Q: A phenylalanine sits beside a cluster of arginines on the ribosomal maturation protein DarP from Legionellaceae, the target of an 85-residue minibinder.

The target sequence, possibly a single domain, is: MEDIKSKSQKKREADVLQKIGVKLIDLSKEKLDTLPLSPPLKQAILDAKKIKSHGAIRRQSQLIGKLMRADDSAAIIDAYEGLLAKERAQTAAFHELEQWRDRLINEGKDALTAFIDAYHPQDVQQLRQLVKKAIEEQQKQQNKGAARALFRFLRSCVE

The starting binder is: HSMSPEEKAELKELAKEAKSVIKEGEKLIKKVGEDGKDVAKQLSDQIKKFKKGLDAGEPIETLEKLEDEIDRLMFLASLYVKAQQ

In silico complex, binder last:
Amino acid sequence: MEDIKSKSQKKREADVLQKIGVKLIDLSKEKLDTLPLSPPLKQAILDAKKIKSHGAIRRQSQLIGKLMRADDSAAIIDAYEGLLAKERAQTAAFHELEQWRDRLINEGKDALTAFIDAYHPQDVQQLRQLVKKAIEEQQKQQNKGAARALFRFLRSCVE
Amino acid sequence: HSMSPEEKAELKELAKEAKSVIKEGEKLIKKVGEDGKDVAKQLSDQIKKFKKGLDAGEPIETLEKLEDEIDRLMFLASLYVKAQQ
């Protein structure tokens, strides 16, 4: 009964797995090392990174698709999607911290109170000093790194 | 290229930051562990570029872009260090 998939259905499923496997080519070697790839599949993906010819790339993509079907593709896909979700969350967290820096410079005391209430920094006096310097540099149209120093302090507060 | 007094002051402050940034970045690289090794590699590569740019006297704008990228990568590295706790 499980063997009664149509030829068209099997081809569509194989094409989906090949497409996903080809997306793994774009990952760094270090990221690929975090995925549950069998050694043959991982090597085929690494080899694909080196290919320049359209014909050779097409053949290598077909090999990757075959190796995906022979591997635990569900585990690979779950790990890949988890990696992407983690990276989106990390990017969002970085932008949130940038937004705090900008709020502290542009909104002053109200943003300072909000940050202290949210993160309870151990050295509130240093935070005030860094914010003051960043505001002064912006007002004077200077670039002596006060905004970068403030950002690094905020990062230390959320570690 | 000759620098204005303002550009010289900006470079001087950036050079002071560079010592601290490089030291902190290298410390984070050692702490990140296996799950963060991609971020650690990127951070290491950017620190090398930053050191070379400082030694070569690259334009301030170039050095600031490298420093901004280092700050981003240090943030990402710190997330991996926190996740180990």

How should I read what follows?

A: The structures are models, so every effect on binding is a prediction too. Substituted residues are the binder's, and the partners they touch are the target's. Each candidate is built on, and compared with, the best design so far.

Q: What about E to G at position 64 and D to E at position 71? In helix 3, E64 hydrogen-bonds to N143 and D71 forms a salt bridge with R152.

A: Predicted affinity falls sharply, and no reliable pose emerges. Glycine may loosen the helix, or the longer acid may misplace its charge.

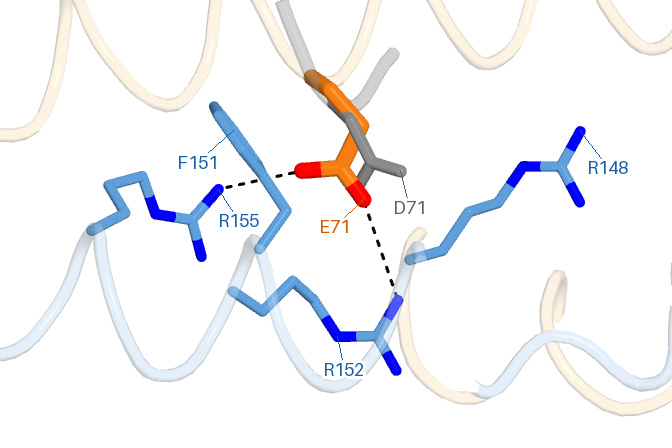
D to E at position 71, near target R152 and R155, with the old side chain gray, the new orange and target residues blue. In every panel, a dashed line is a polar contact in that particular model; the discussion ignores those that don't recur across predictions.

Q: Take E to Q at position 13, F to Y at position 75 and K to R at position 82. E13 touches K144, F75 nestles among A93, F94, L97 and R155, and K82 meets V158 and E159.

A: This candidate is far less likely to bind, by the model, and its placement is uncertain. Tyrosine's hydroxyl may suit that largely nonpolar patch poorly.

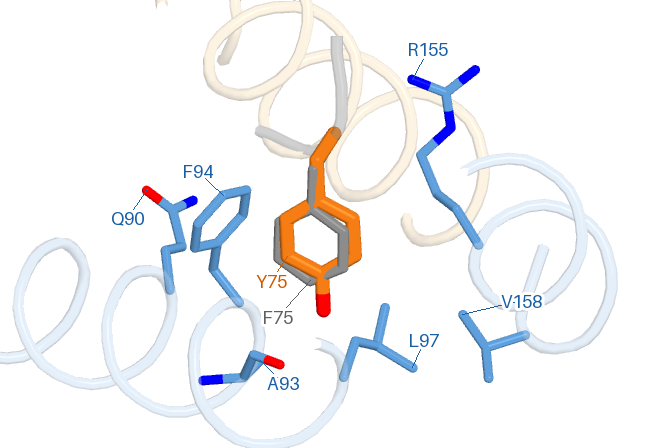
F to Y at position 75, with target A93, F94, L97 and R155.

Q: And E to Q at position 6, E to P at position 13 and L to R at position 76? E6 has no steady partner, E13 touches K144 and L76 rests against Q90.

A: The set is computed to be very unfavorable. Binder Q6 grazes Q141, P13 still touches K144, and R76 hydrogen-bonds to Q90. These contacts don't explain the loss, though proline could disrupt helix 1.

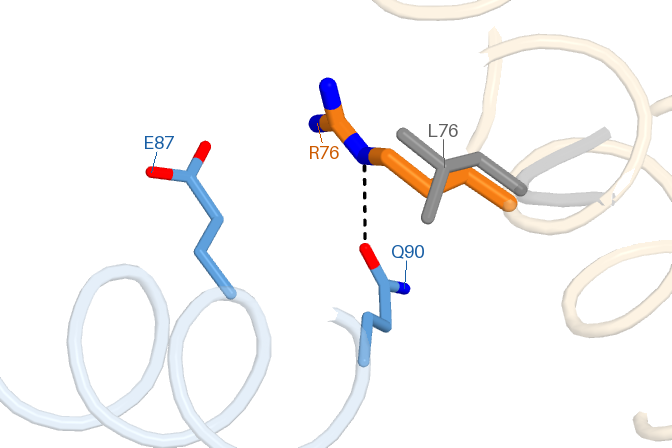
L to R at position 76, with target E87 and Q90.

Q: Suppose E to Y at position 6 accompanies E to Y at position 17, in helix 1, where E17 pairs with R148.

A: Predicted affinity falls steeply, with no trustworthy pose. Removing the acid facing R148 is a plausible cause.

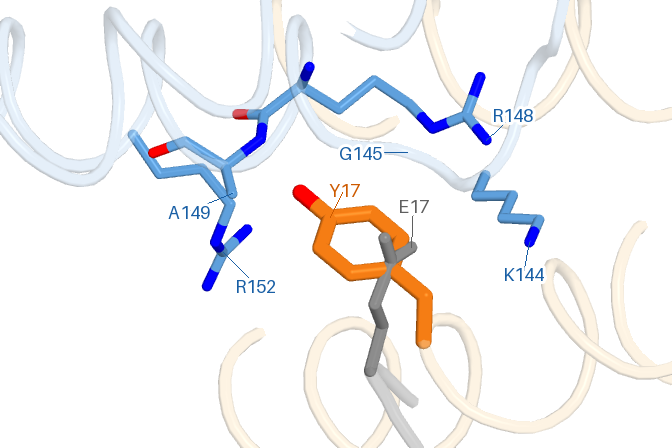
E to Y at position 17, with target K144, R148 and R152.

Q: What of E to D at position 10 with F to Y at position 75? E10 touches N143, and F75 occupies the patch around F94.

A: Binding is far less likely, by the model, which cannot place the binder reliably. Tyrosine recurring with different companions strengthens the suspicion against it without isolating it.

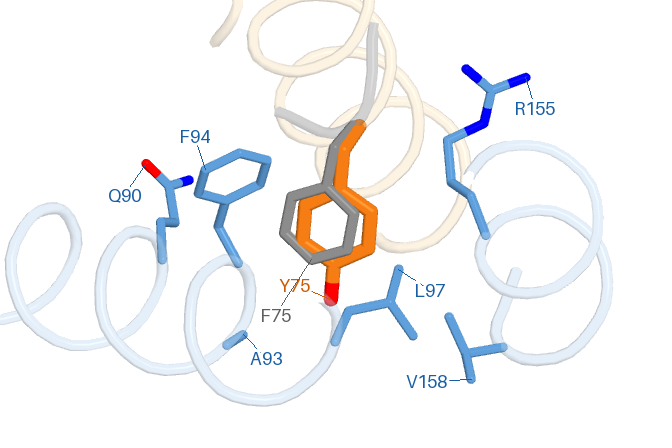
F to Y at position 75, overlaid on the earlier design's pose, with target A93, F94 and L97.

Q: Consider L to I at position 76 and Y to E at position 80. Both old residues touch Q90, and Y80 also hydrogen-bonds to it and lies against K86.

A: Predicted affinity rises, making this the best design so far. Binder I76 still touches Q90, while E80 keeps the hydrogen bond and adds a salt bridge with K86. That charge pairing may help, though the substitutions share the credit.

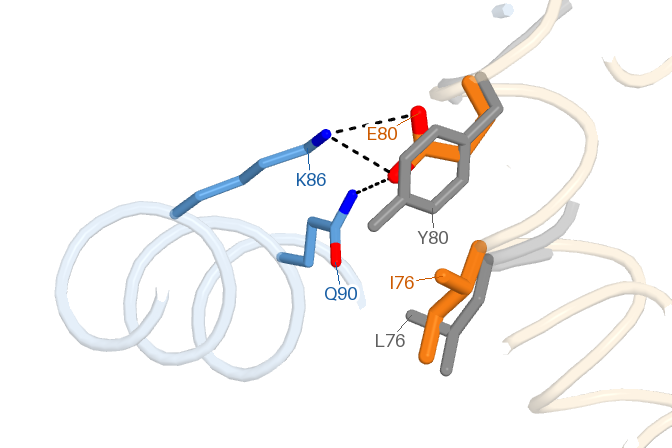
Y to E at position 80 and L to I at position 76, with target K86 and Q90.

Q: How about K to H at position 41, E to D at position 64 and F to S at position 75? K41, in helix 2, touches E30, E64 engages N143 and R148, and F75 covers the nonpolar patch.

A: They are computed to be strongly unfavorable, and no dependable pose forms. Small, polar serine probably leaves that patch unfilled.

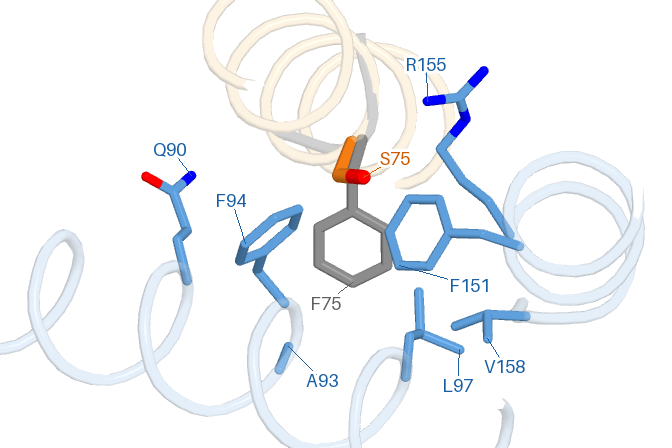
F to S at position 75, with target A93, F94 and L97.

Q: Then E to T at position 17, I to K at position 76 and E to H at position 80? E17 pairs with R148, I76 touches Q90, and E80 engages K86 and Q90.

A: Predicted affinity falls a long way. Binder T17 has no steady partner, K76 pairs with E87, and H80 keeps only the Q90 hydrogen bond. Losing two acids from a positive surface likely outweighs the new pairing.

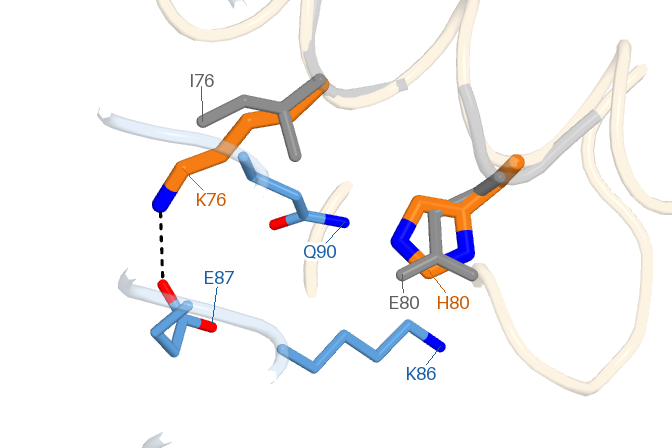
E to H at position 80 and I to K at position 76, with target K86, E87 and Q90.

Q: What follows from E to R at position 67 and R to L at position 72? E67 bridges R148 and R152, and R72 lies against F94.

A: The candidate is much less likely to bind, by the model. Binder L72 still touches F94, but R67 sits close to both target arginines, and binder D71 loses its bridge to R152. Repulsion is the likely problem.

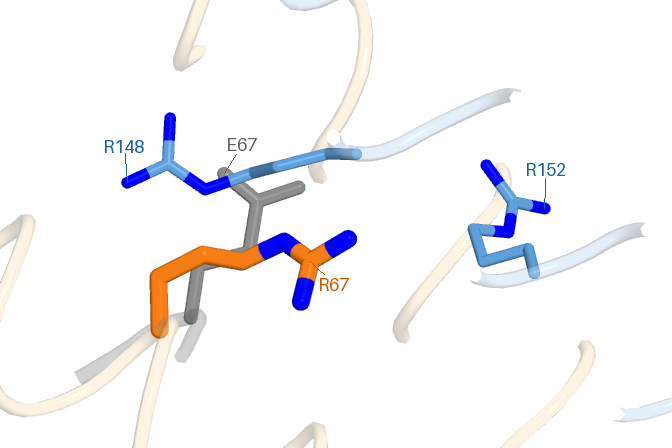
E to R at position 67, with target R148 and R152.

Q: Take E to Q at position 6, E to N at position 64 and E to I at position 67. E6 has no steady partner, E64 engages N143 and R148, and E67 bridges R148 and R152.

A: The trio is computed to be favorable and becomes the best design so far. Binder Q6 and E10 hydrogen-bond to the backbone of Q141 and N143 respectively, N64 only grazes its partners, I67 lies against R148, and E17 settles against both arginines. Better loop contact and packing may outweigh the lost salt bridges, but no substitution is isolated.

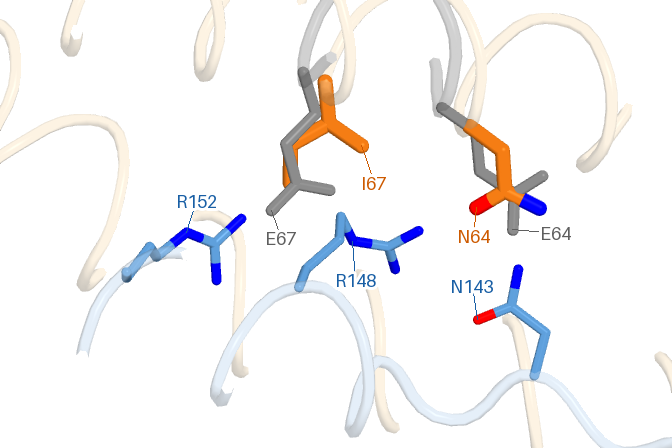
E to I at position 67 and E to N at position 64, with target N143, R148 and R152.

Q: And L to A at position 14, E to R at position 17 and N to S at position 64? L14 brushes R148, E17 bridges R148 and R152, and N64 grazes N143 and R148.

A: Predicted affinity falls. Binder A14 loses contact, S64 grazes R148, and R17 turns to the backbone of K144. The loop hydrogen bonds from binder Q6 and E10 vanish. Position 17 again seems to prefer an acid.

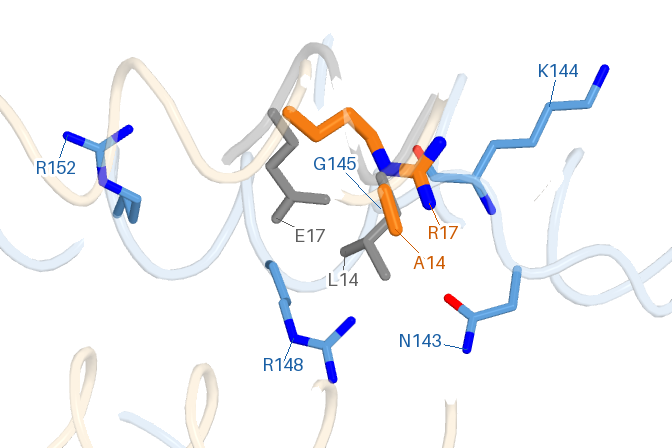
E to R at position 17 and L to A at position 14, with target K144, R148 and R152.

Q: What about V to P at position 21 and D to L at position 38? V21 brushes R152, while D38, close to E30, hydrogen-bonds to S28 and pairs with K31.

A: By the model, this is less likely to bind. Binder P21 touches R152, L38 merely rests against K31, and the same loop bonds disappear. Lost polar contacts or a proline-distorted helix could be responsible.

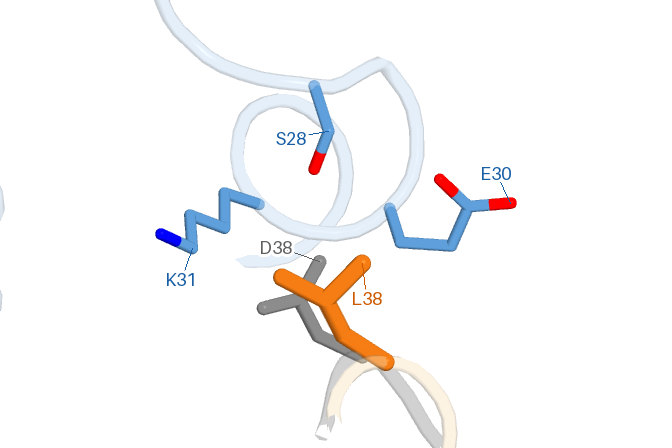
D to L at position 38, with target S28, E30 and K31.

Q: Suppose D to A at position 68 joins S to A at position 78. D68 pairs with R148, and S78 touches E159.

A: Predicted affinity is essentially unchanged, and the candidate is not kept. Binder A78 still touches E159, while A68 has no steady partner. That salt bridge looks dispensable, perhaps because binder E17 also pairs with R148.

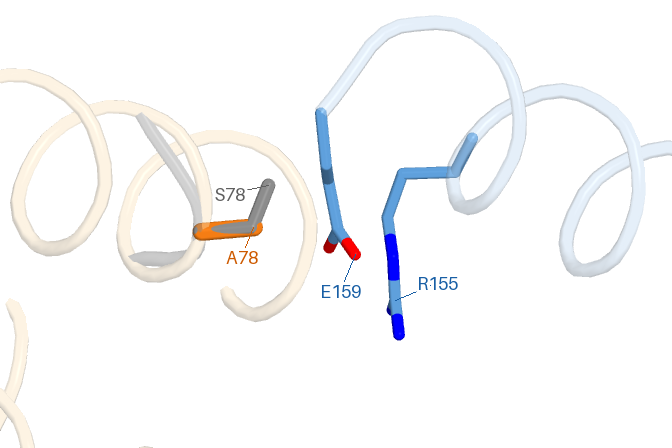
S to A at position 78, with target R155 and E159.

Q: How about Q to E at position 6, I to F at position 67 and I to L at position 76? Q6 bonds to the Q141 backbone, I67 lies against R148, and I76 grazes Q90.

A: The combination is computed to be unfavorable. Binder F67 and L76 touch the same partners, but E6 loses the hydrogen bond. That may matter, since glutamate's charged side chain cannot donate one.

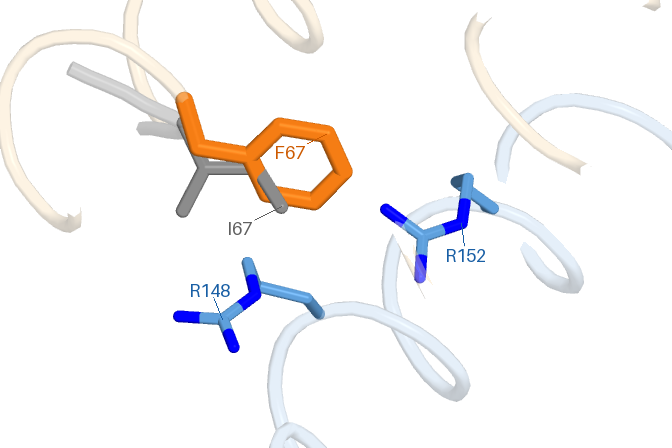
I to F at position 67, with target R148 and R152.

Q: And K to H at position 37 with F to N at position 75? K37 brushes E30, and F75 sits among A93, F94, L97 and R155.

A: Predicted affinity falls heavily. The pose shifts, with binder H37 touching S28 and N75 hydrogen-bonding to R155. Asparagine leaves the nonpolar patch, probably costing the binder an anchor.

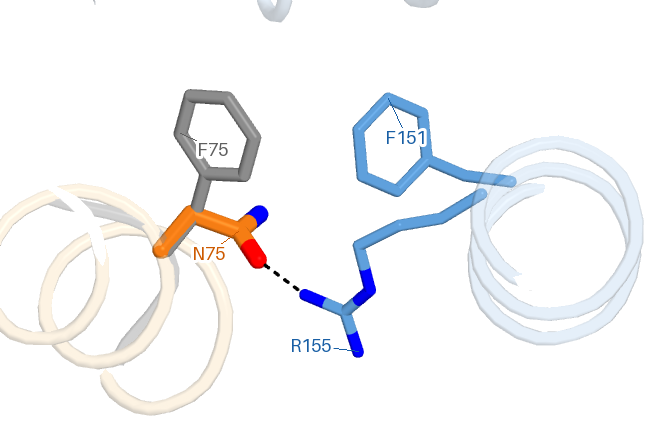
F to N at position 75, with the old binder overlaid on the new pose, beside target F151 and R155.

Q: What of K to H at position 41 and F to W at position 75? K41 touches E30, and F75 sits in the same patch.

A: Binding becomes far less likely, by the model. Binder H41 only skims E30, while W75 keeps the old partners, reaches V158 and hydrogen-bonds to the Q90 backbone. Extra contacts don't explain the loss; the larger ring may fit awkwardly, or the lysine may be missed.

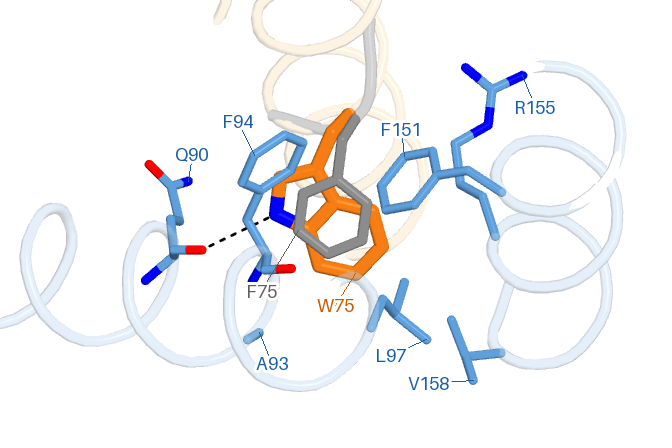
F to W at position 75, with target Q90, F94, L97 and V158.

Q: Which design is best overall?

A: The one carrying Q6, N64, I67, I76 and E80. It is far more likely to bind than the start, by the model, and its interface is confidently predicted.

Its sequence is: HSMSPQEKAELKELAKEAKSVIKEGEKLIKKVGEDGKDVAKQLSDQIKKFKKGLDAGEPIETLNKLIDEIDRLMFIASLEVKAQQ

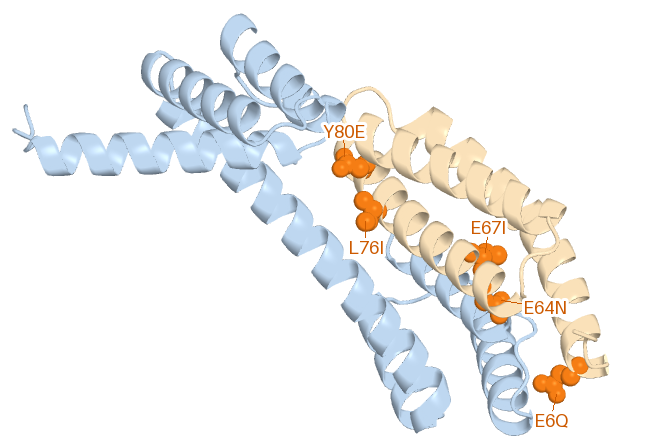
The final complex, with the target pale blue, the binder pale orange and side chains differing from the start as orange spheres.

Q: What does this target want from a binder?

A: The predictions favor phenylalanine at binder position 75, against target A93, F94, L97 and R155. They favor acids at 17 and 71 facing R148 and R152, at 80 facing K86, and at 38 facing K31. The preferred design also has isoleucine at 67 against R148, and Q6 and E10 hydrogen-bonded to the target's loop backbone.

They argue against positive charge at 17, 67 or 76, proline in helix 1, and polar or bulkier replacements at 75. Since substitutions always come in groups, each preference is an inference.